Nanobody variants against an Hpt domain-containing protein

The target is an Hpt domain-containing protein from Methylococcaceae, and the binder is a nanobody; both are numbered sequentially along the chains shown.

Target sequence: MLNKTKNNQQLTLTIFEKLFEELPQQIIHIKDALENKQYDRAKEITHQLNGSASFCGLTNIQQPANTLESCLLKNNYAAIDQHFQVLQQCTLDFIRYQESIIKNLMS

Starting nanobody sequence: QVQLVESGGGLVQPGGRLRLSCAASGFTFSKRYLQWYRQSPGTERELVAAIFIAIDFIDYGDSVKGRFTISRDNAKTTVYLEMNSLKPEDTATYYCSAFVGLRRYWGRGTQVTVSS

Predicted structure:
């Protein structure tokens, strides 16, 4: 979890700025991989997203990312669409509220 | 430099329709969450509609669902708001907005007036 000291604040803001730009693209790439049944590719991208969310303390994103990754690791494809939709919605909420998140990080 | 320029507002009767445009520049259009907000005198700005362009995912405010449609033209870097079944309560200044580089940007707004 990133601390909010002045030097860590600047680093945290830089990391979150990159997250706000990268997460929508990662969601697109996971969706594309799932639609084309490229499950190894979907697993790899989901793993990267899970790691980024965990590093940044984004529990609301990390939990559905971990669930989707687990389904892909176990070849449990029956629930993949449901779990992907949860991950997508949580990521969209993160982006939707980015102004509040940034203001809170700057405070 | 980020710029958002709204157009298409005007005076219309109840039940009428309008199409607003927001021409965007100064950022990568396809990677952004763009929103329409509106504000009536004496009220706070409220979200009307939003689009995550990269994934074509769309949100609407409860008061406009089923009547308003947001869309985009990536080649023109433009977002649209198609407003149907307009009511006097929709009278407001409509603003295009985007959050870019840790800052929220606003257009200057376009006035929509729904009156008999």
């Amino acid at each position: 979890m990133l601390n909010k000291t002045k030097n860590n604040q600047q680093l945290t803001l830089t990391i979150f700025e990159k997250l706000f730009e990268e997460l929508p693209q990662q969601i697109i790439h996971i969706k594309d991989a799932l639609e084309n049944k490229q499950y190894d590719r979907a697993k790899e991208i989901t793993h990267q997203l899970n790691g980024s969310a965990s590093f940044c303390g984004l529990t609301n994103i990390q939990q559905p990312a971990n669930t989707l990754e687990s389904c892909l690791l176990k070849n449990n494809y029956a629930a993949i669409d449901q779990h992907f939709q949860v991950l997508q919605q949580c990521t969209l909420d993160f982006i939707r509220y980015q102004e509040s998140i940034i203001k809170n990080l700057m405070s | 430099q980020v710029q958002l320029v709204e157009s298409g507002g005007g005076l219309v009767q109840p039940g009428g329709r309008l199409r607003l445009s927001c021409a965007a520049s100064g950022f990568t259009f396809s990677k952004r969450y763009l929103q329409w907000y509106r504000q009536s005198p004496g009220t706070e700005r409220e979200l009307v509609a939003a689009i995550f362009i990269a994934i074509d995912f769309i949100d609407y405010g409860d008061s406009v669902k089923g009547r308003f449609t947001i869309s985009r033209d990536n080649a023109k870097t433009t977002v649209y708001l198609e407003m149907n079944s307009l009511k006097p309560e929709d009278t407001a200044t409509y603003y295009c907005s985007a959050f870019v580089g840790l800052r929220r940007y606003w257009g200057r707004g376009t006035q929509v007036t729904v009156s008999s």

Every structure and binding effect described here is computed by a model, not measured in an experiment.

The first variant carries Tyr33→Thr/Phe99→Leu. In the starting design, Tyr33 in CDR1 lies against the target's Ile95 and Arg96, while Phe99 in CDR3 covers the target's Gln98, Glu99 and Ile102. Binding affinity following Tyr33→Thr/Phe99→Leu is predicted to turn out far lower, and the starting design stays the best so far. The model no longer finds a reliable placement for either new side chain. Both replacements remove an aromatic ring, which probably costs nonpolar contact, but the pair can't be separated.

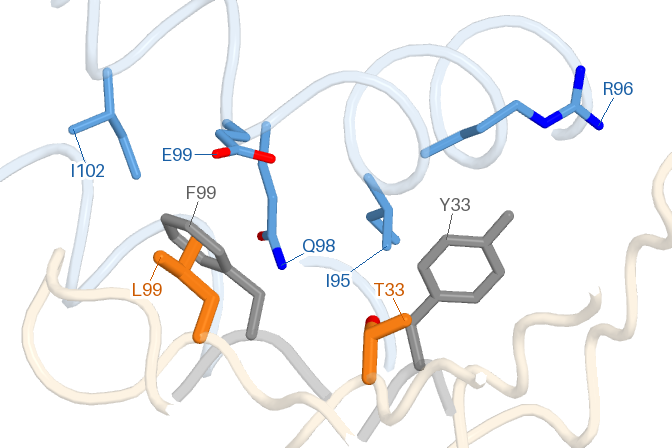
Close-up of Tyr33→Thr and Phe99→Leu, with the old side chains in gray, the new ones in orange and the target's Ile95, Arg96, Gln98, Glu99 and Ile102 in blue. Only one of the repeated predictions is pictured each time, with dashes for its possible hydrogen bonds; the text follows the consensus of the predictions, so the two can differ.

The next variant carries Ile55→Ala/Phe99→Ile/Gly101→Arg. Ile55 in CDR2 sits on the target's Ile28 and Leu92, Phe99 covers Gln98, Glu99 and Ile102, and Gly101 in CDR3 only grazes Glu17. Against the target, Ile55→Ala/Phe99→Ile/Gly101→Arg is expected to make for a better binder, so it becomes the best design so far. Ala55 keeps Ile28 but gives up Leu92, Ile99 gives up Ile102, and Arg101 still only grazes Glu17. Nearby, Leu102 gains the target's Leu13, while Phe52 lets go of Leu92 and Ala54 of Ile28. This tally doesn't explain the gain; a positive charge near Glu17 may contribute.

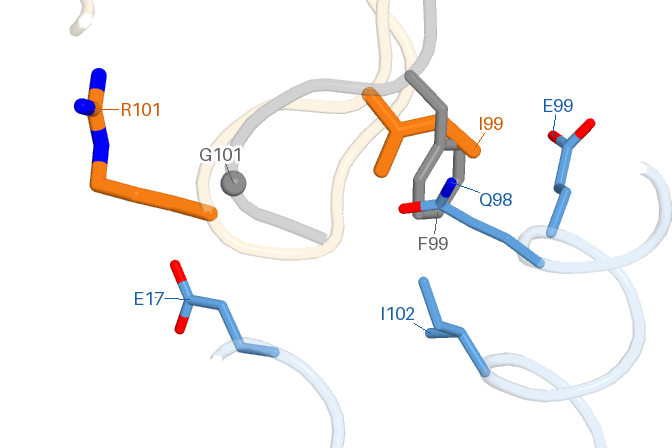
Close-up of Phe99→Ile and Gly101→Arg, with the target's Glu17, Gln98, Glu99 and Ile102.

Asp59→Tyr/Arg101→His comes next. Asp59 in CDR2 forms a salt bridge with the target's Arg96, and Arg101 is the CDR3 residue beside Glu17. If Asp59→Tyr/Arg101→His is engineered into this binder, the model expects the target to find it a much looser partner. The best design so far is kept. Neither new side chain gets a dependable position. Tyrosine has no negative charge to offer Arg96, a likely part of the loss, though the change at 101 may share in it.

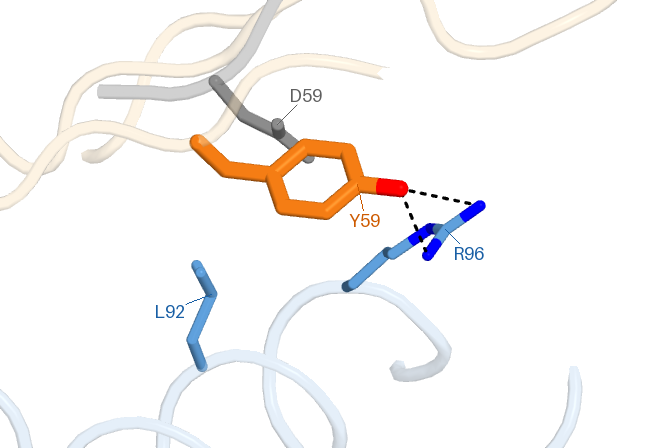
Close-up of Asp59→Tyr, with the target's Leu92 and Arg96.

Another variant combines Tyr33→Leu/Leu102→Pro. Tyr33 still rests on the target's Ile95 and Arg96, and Leu102, in CDR3, touches Leu13, Glu17 and Ile102. Binding affinity following Tyr33→Leu/Leu102→Pro is predicted to be far lower, and the variant is dropped. The modelled interface is too uncertain to assign new contacts. Proline is smaller than leucine and stiffens the chain, which may suit this loop poorly, but the loss of the ring at 33 could matter as much.

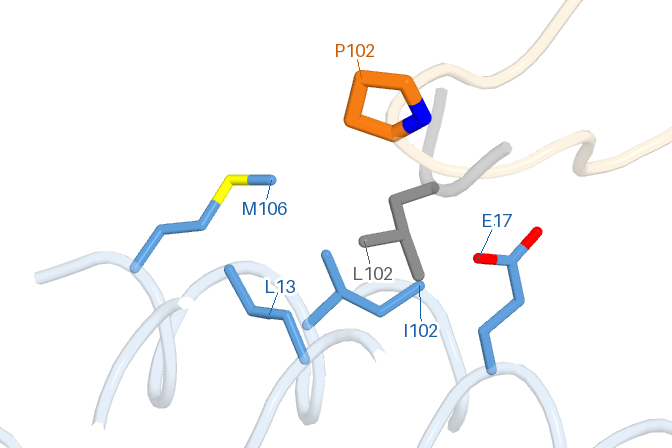
Close-up of Leu102→Pro, with the variant laid onto the earlier design's pose and the target's Leu13, Glu17, Ile102 and Met106 drawn.

The variant Tyr33→Glu/Ile99→Phe/Arg104→Lys changes CDR1 and two places in CDR3. Tyr33 contacts the target's Ile95 and Arg96, Ile99 contacts Gln98 and Glu99, and Arg104 lies along Glu99 and forms a salt bridge with it. Against the target, Tyr33→Glu/Ile99→Phe/Arg104→Lys is expected to make for a worse binder, so the best design so far stands. Glu33 only brushes its old partners. Phe99 reaches Ile102 again, and Lys104 stays against Glu99 without the salt bridge. Ile53 picks up Gln25 and Ile28, Asp56 pairs with the target's Lys31, and Ala55 loses Ile28. Swapping a ring for a charge beside Ile95 is a plausible cost.

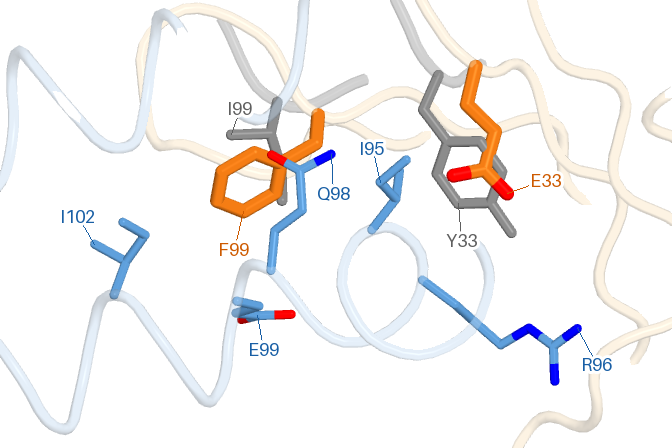
Close-up of Tyr33→Glu and Ile99→Phe, with the target's Ile95, Arg96, Gln98, Glu99 and Ile102.

Next is Phe52→Ile/Ala54→Ser/Leu102→Tyr. Phe52 in CDR2 lies on the target's Pro24 and Ile95, its neighbour Ala54 just meets Gln25, and Leu102 fills in against Leu13, Glu17 and Ile102. If Phe52→Ile/Ala54→Ser/Leu102→Tyr is engineered into this binder, the target is predicted to find it a much looser partner, and it isn't carried forward. No trustworthy contacts can be read for the three new side chains. Tyrosine brings bulk and a polar group to a largely greasy spot, which may hurt, but nothing here isolates it.

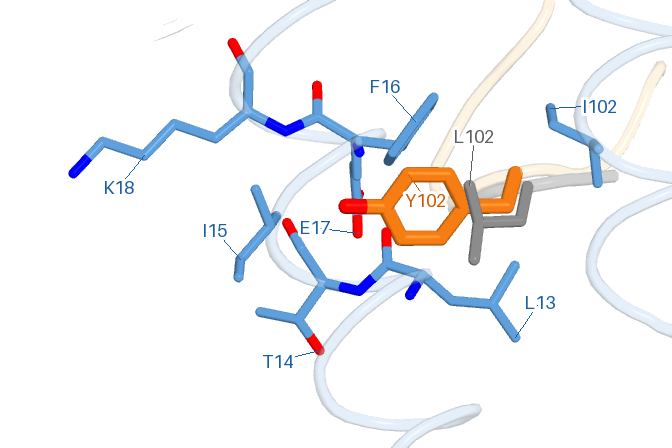
Close-up of Leu102→Tyr, with the variant laid onto the earlier design's pose and the target's Leu13, Thr14, Ile15, Phe16, Glu17, Lys18 and Ile102 drawn.

Tyr33→Leu/Phe52→Leu/Asp59→Glu follows. The old residues are Tyr33 on the target's Ile95 and Arg96, Phe52 on Pro24 and Ile95, and Asp59 paired with Arg96. Binding affinity following Tyr33→Leu/Phe52→Leu/Asp59→Glu is computed to be lower, and the best design so far remains. Leu33 holds Ile95 but not Arg96, Leu52 holds both its partners, and Glu59 preserves the salt bridge. Arg32 and Asp56 even gain salt bridges, with the target's Glu17 and Lys31, while Ala55 loses Ile28. With so much retained, the loss of two aromatic rings is the likeliest reason.

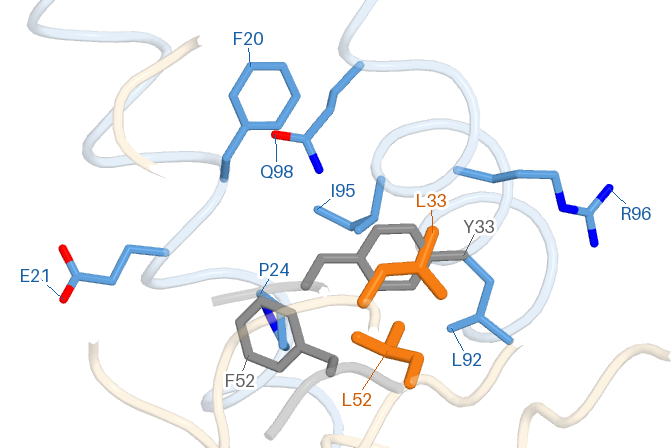
Close-up of Tyr33→Leu and Phe52→Leu, with the target's Phe20, Glu21, Pro24, Leu92, Ile95, Arg96 and Gln98.

In CDR2, the variant Phe57→Leu/Ile58→Val replaces one contacting residue and one idle one: Phe57 touches the target's Ile27, Gln88 and Leu92, and Ile58 has no steady contact. Against the target, Phe57→Leu/Ile58→Val is predicted to make for a better binder, and it becomes the best design so far. Leu57 keeps only Gln88, and Val58 remains idle. Phe52 now covers Leu92 and Arg96 instead of Pro24, and Asp59 packs more closely on Arg96. The smaller side chain at 57 may let its neighbours make better use of the surface.

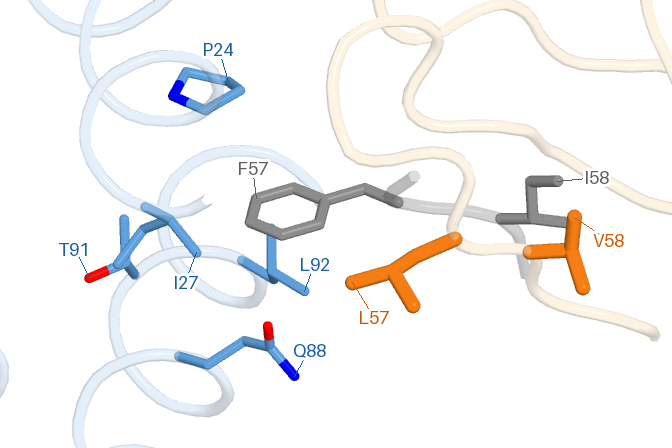
Close-up of Phe57→Leu and Ile58→Val, with the target's Pro24, Ile27, Gln88, Thr91 and Leu92.

Ala54→Ser/Arg104→His is the next variant. Ala54 sits at the edge of the target's Gln25 and Ile28, and Arg104 has its salt bridge with Glu99. If Ala54→Ser/Arg104→His is engineered into this binder, the target is expected to find it a much looser partner; the best design so far is unchanged. Ser54 gains a hydrogen bond to Gln25, but His104 hardly meets Glu99. The binder also shifts: Leu47 reaches Arg96, and Phe52 and Ala55 reach Pro24, while Lys31 leaves Gln25 and Phe52 leaves Leu92 and Arg96. Histidine is often uncharged, so a weakened pairing with Glu99 is a reasonable suspect.

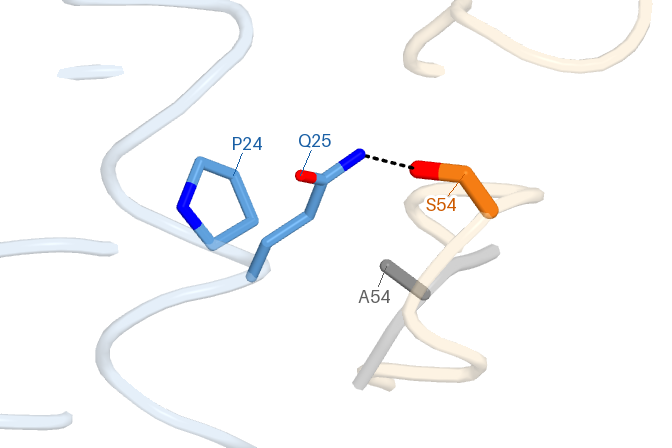
Close-up of Ala54→Ser, with the target's Pro24 and Gln25.

The following variant has Arg32→Pro/Tyr33→Phe/Arg104→Val. Arg32 in CDR1 forms a salt bridge with the target's Glu21, Tyr33 lies on Ile95 and Arg96, and Arg104 pairs with Glu99. Binding affinity following Arg32→Pro/Tyr33→Phe/Arg104→Val is predicted to fall far lower, and the variant goes no further. The model can't place the altered side chains with any certainty. Two positive charges that face target glutamates are gone, which probably matters more than the single hydroxyl lost at 33.

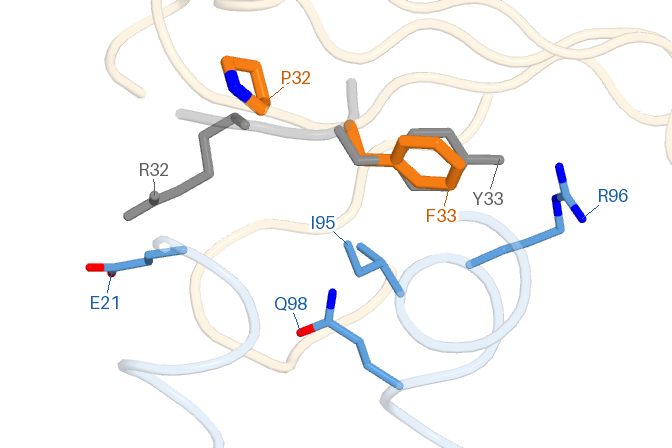
Close-up of Arg32→Pro and Tyr33→Phe, with the target's Glu21, Ile95, Arg96 and Gln98.

Thr28→Val/Tyr33→Trp/Ile99→Tyr enlarges two contact residues. Thr28 in CDR1 has no steady contact, Tyr33 touches the target's Ile95 and Arg96, and Ile99 touches Gln98 and Glu99. Against the target, Thr28→Val/Tyr33→Trp/Ile99→Tyr is expected to make for a much worse binder, so the best design so far holds. Trp33 spreads over Pro24, Leu92 and Ile95, and Tyr99 adds Ile102. The binder moves, bringing Leu47 to Arg96 and both Phe52 and Leu57 to Pro24, but separating Lys31 from Gln25 and Phe52 from Leu92 and Ile95. The contacts alone don't account for so large a drop; excess bulk is one possibility.

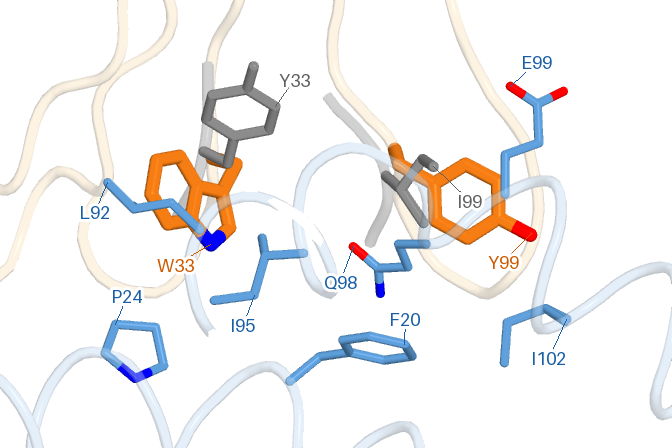
Close-up of Tyr33→Trp and Ile99→Tyr, with the target's Phe20, Pro24, Leu92, Ile95, Gln98, Glu99 and Ile102.

Phe52→Thr/Ala55→Ser stays within CDR2. Phe52 covers the target's Leu92, Ile95 and Arg96, and Ala55 skims Ile28. If Phe52→Thr/Ala55→Ser is engineered into this binder, the model has the target finding it a much looser partner, and the best design so far is retained. Neither replacement settles into a believable position. Threonine is small and polar where a large ring met nonpolar side chains, the probable main loss, though Ser55 isn't tested alone.

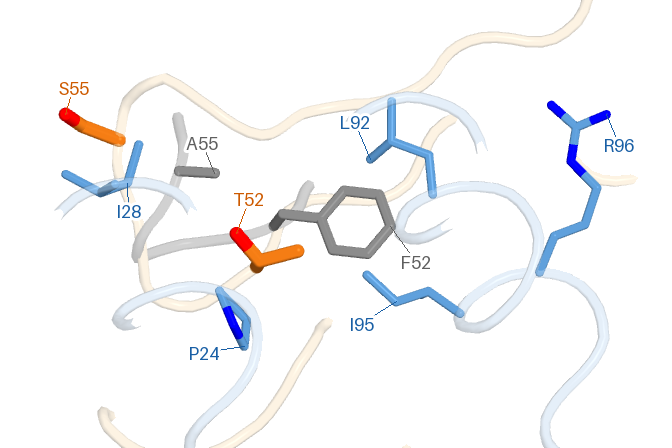
Close-up of Phe52→Thr and Ala55→Ser, with the target's Pro24, Ile28, Leu92, Ile95 and Arg96.

The next variant is Tyr33→His/Phe52→His/Ala54→Gly. Tyr33 contacts the target's Ile95 and Arg96, Phe52 contacts Leu92, Ile95 and Arg96, and Ala54 skirts Gln25 and Ile28. Binding affinity following Tyr33→His/Phe52→His/Ala54→Gly is predicted to turn out far lower, so it is set aside. His33 hydrogen-bonds to the backbone of the target's Phe20 and touches Pro24 and Ile95; His52 touches Pro24, Leu92 and Ile95; Gly54 barely meets Ile28. As the binder shifts, Ile53 gains Glu21 and Leu57 gains Pro24 and Ile28, but Lys31 loses Gln25, Asp59 its packing on Arg96, and Arg101 its contact with Glu17. Histidine's more polar ring may be a poorer match for this nonpolar patch.

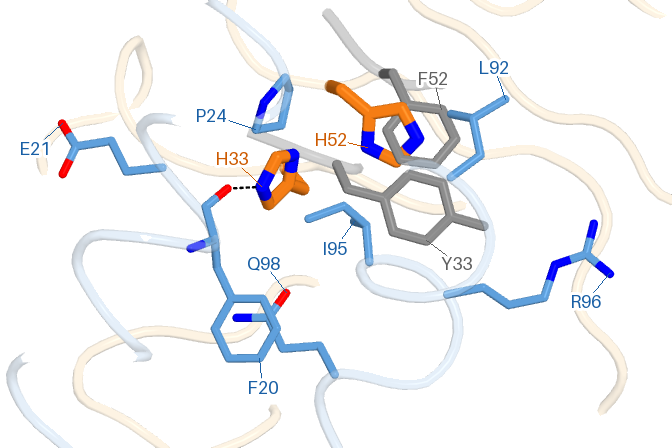
Close-up of Tyr33→His and Phe52→His, with the target's Phe20, Glu21, Pro24, Leu92, Ile95, Arg96 and Gln98.

Arg32→Leu/Ala54→Ser/Asp56→Gly spans CDR1 and CDR2. Arg32 forms a salt bridge with the target's Glu21, Ala54 skirts Gln25 and Ile28, and Asp56 has no steady contact. Against the target, Arg32→Leu/Ala54→Ser/Asp56→Gly is computed to make for a better binder, and it becomes the best design so far. Leu32 and Gly56 touch nothing steadily, while Ser54 hydrogen-bonds to Gln25. The binder shifts so that Leu47 meets Arg96 and both Phe52 and Ala55 meet Pro24; Lys31 loses Gln25, Tyr33 loses Arg96 and Phe52 loses Leu92. The new polar contact at Gln25 may help, though the three replacements can't be told apart.

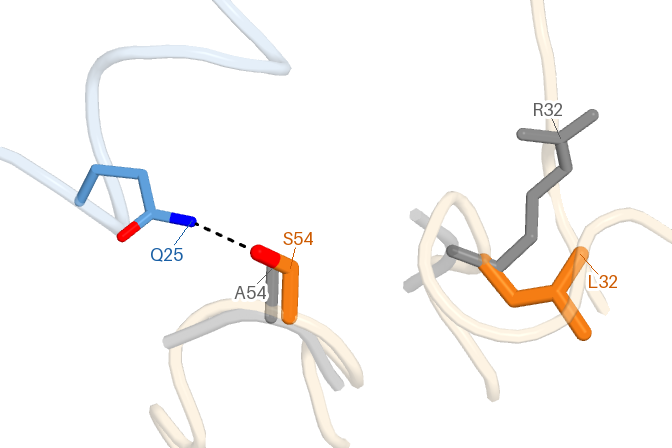
Close-up of Arg32→Leu and Ala54→Ser, with the old binder laid onto the new pose and the target's Gln25 drawn.

Another variant has Phe52→Asp/Ala55→Ile/Arg101→Ser. Phe52 now lies on the target's Pro24 and Ile95, Ala55 on Pro24 and Gln25, and Arg101 forms a salt bridge with Glu17. If Phe52→Asp/Ala55→Ile/Arg101→Ser is engineered into this binder, the target is predicted to find it a much looser partner, and the best design so far stays. The model offers no firm contacts for the new residues. A negative charge in place of a nonpolar ring, and the missing charge opposite Glu17, are both likely costs.

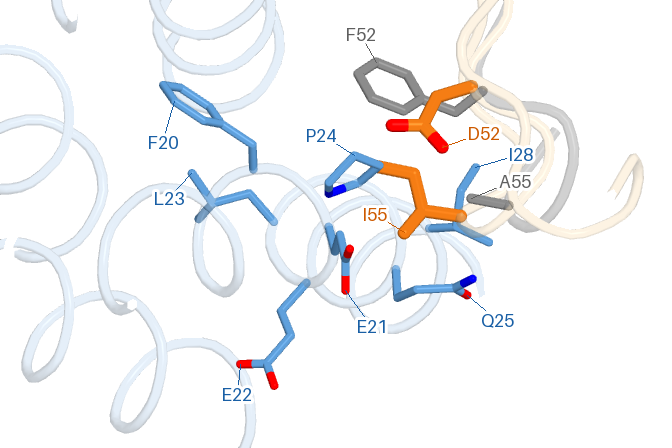
Close-up of Phe52→Asp and Ala55→Ile, with the variant laid onto the earlier design's pose and the target's Phe20, Glu21, Glu22, Leu23, Pro24, Gln25 and Ile28 drawn.

Tyr33→Pro/Leu57→Ile/Ile99→Tyr touches all three CDRs. Tyr33 rests on the target's Ile95, Leu57 reaches Pro24, Ile27, Ile28 and Leu92, and Ile99 lies on Gln98. Binding affinity following Tyr33→Pro/Leu57→Ile/Ile99→Tyr is expected to be far lower, and the best design so far is kept. Where the new side chains would sit remains unclear. Proline lacks the aromatic ring that meets Ile95, a likely contributor among three changes.

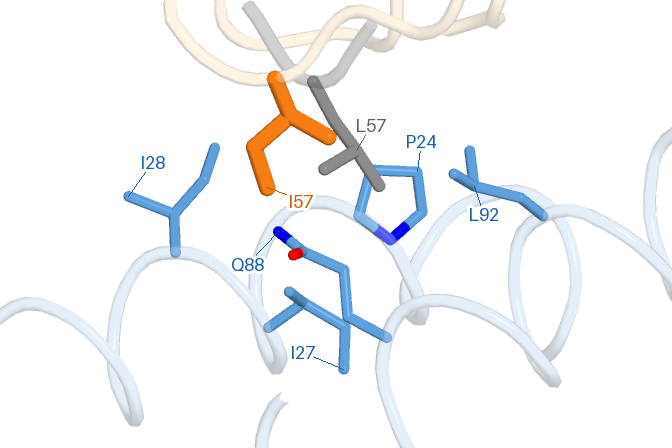
Close-up of Leu57→Ile, with the target's Pro24, Ile27, Ile28, Gln88 and Leu92.

The overall best is the design with Leu32, Ser54 and Gly56, which also carries Ala55, Leu57, Val58, Ile99 and Arg101. It is predicted to bind far better than the starting nanobody.

Final nanobody sequence: QVQLVESGGGLVQPGGRLRLSCAASGFTFSKLYLQWYRQSPGTERELVAAIFISAGLVDYGDSVKGRFTISRDNAKTTVYLEMNSLKPEDTATYYCSAIVRLRRYWGRGTQVTVSS

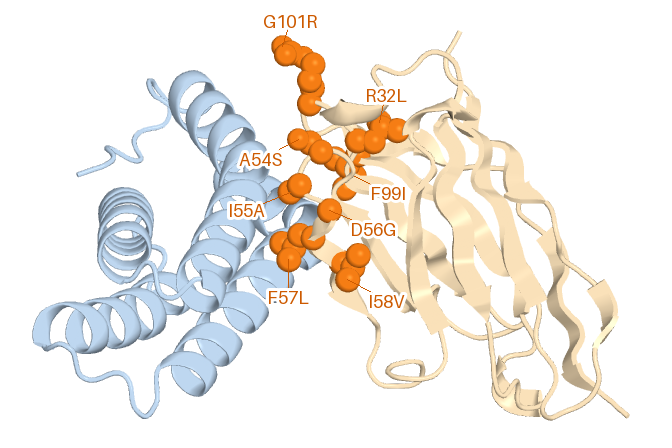
The whole final complex, with the target in pale blue, the binder in pale orange and the side chains that differ from the start as orange spheres.

What this target wants, as far as the predictions go, is a nonpolar centre framed by charge pairs. Positions 33 and 52 face the greasy patch around the target's Pro24 and Ile95, and there the predictions favor keeping Tyr and Phe: every replacement scored worse, whether smaller, charged or another ring, though always alongside other changes. Leu102 suits the area around Leu13, Glu17 and Phe20; Pro and Tyr both appear only in poor variants.

Around this centre, the predictions favor an acid at 59 for Arg96, with Asp the safer choice, and Arg at 104 for Glu99, since Lys, His and Val all came with losses. Arg101 pairs with Glu17 in the final design, and His or Ser there went with large losses. Not every charge pair is needed, however: Arg32 gave up its link to Glu21 in a variant that improved.

Size needs restraint at the remaining positions. Ala55, Leu57 and Ile99 all arrived in improved variants, and bringing back a larger ring at 99 never helped, even where it touched more of the target. Ser54 can hydrogen-bond to Gln25 but appears in both good and poor variants, so it can't carry a design alone. The predictions favor avoiding proline in the contact loops, polar or charged groups at 52, and any trade of a well-matched side chain for sheer contact. Because the replacements were always made in groups, these remain tendencies rather than proven effects of single residues.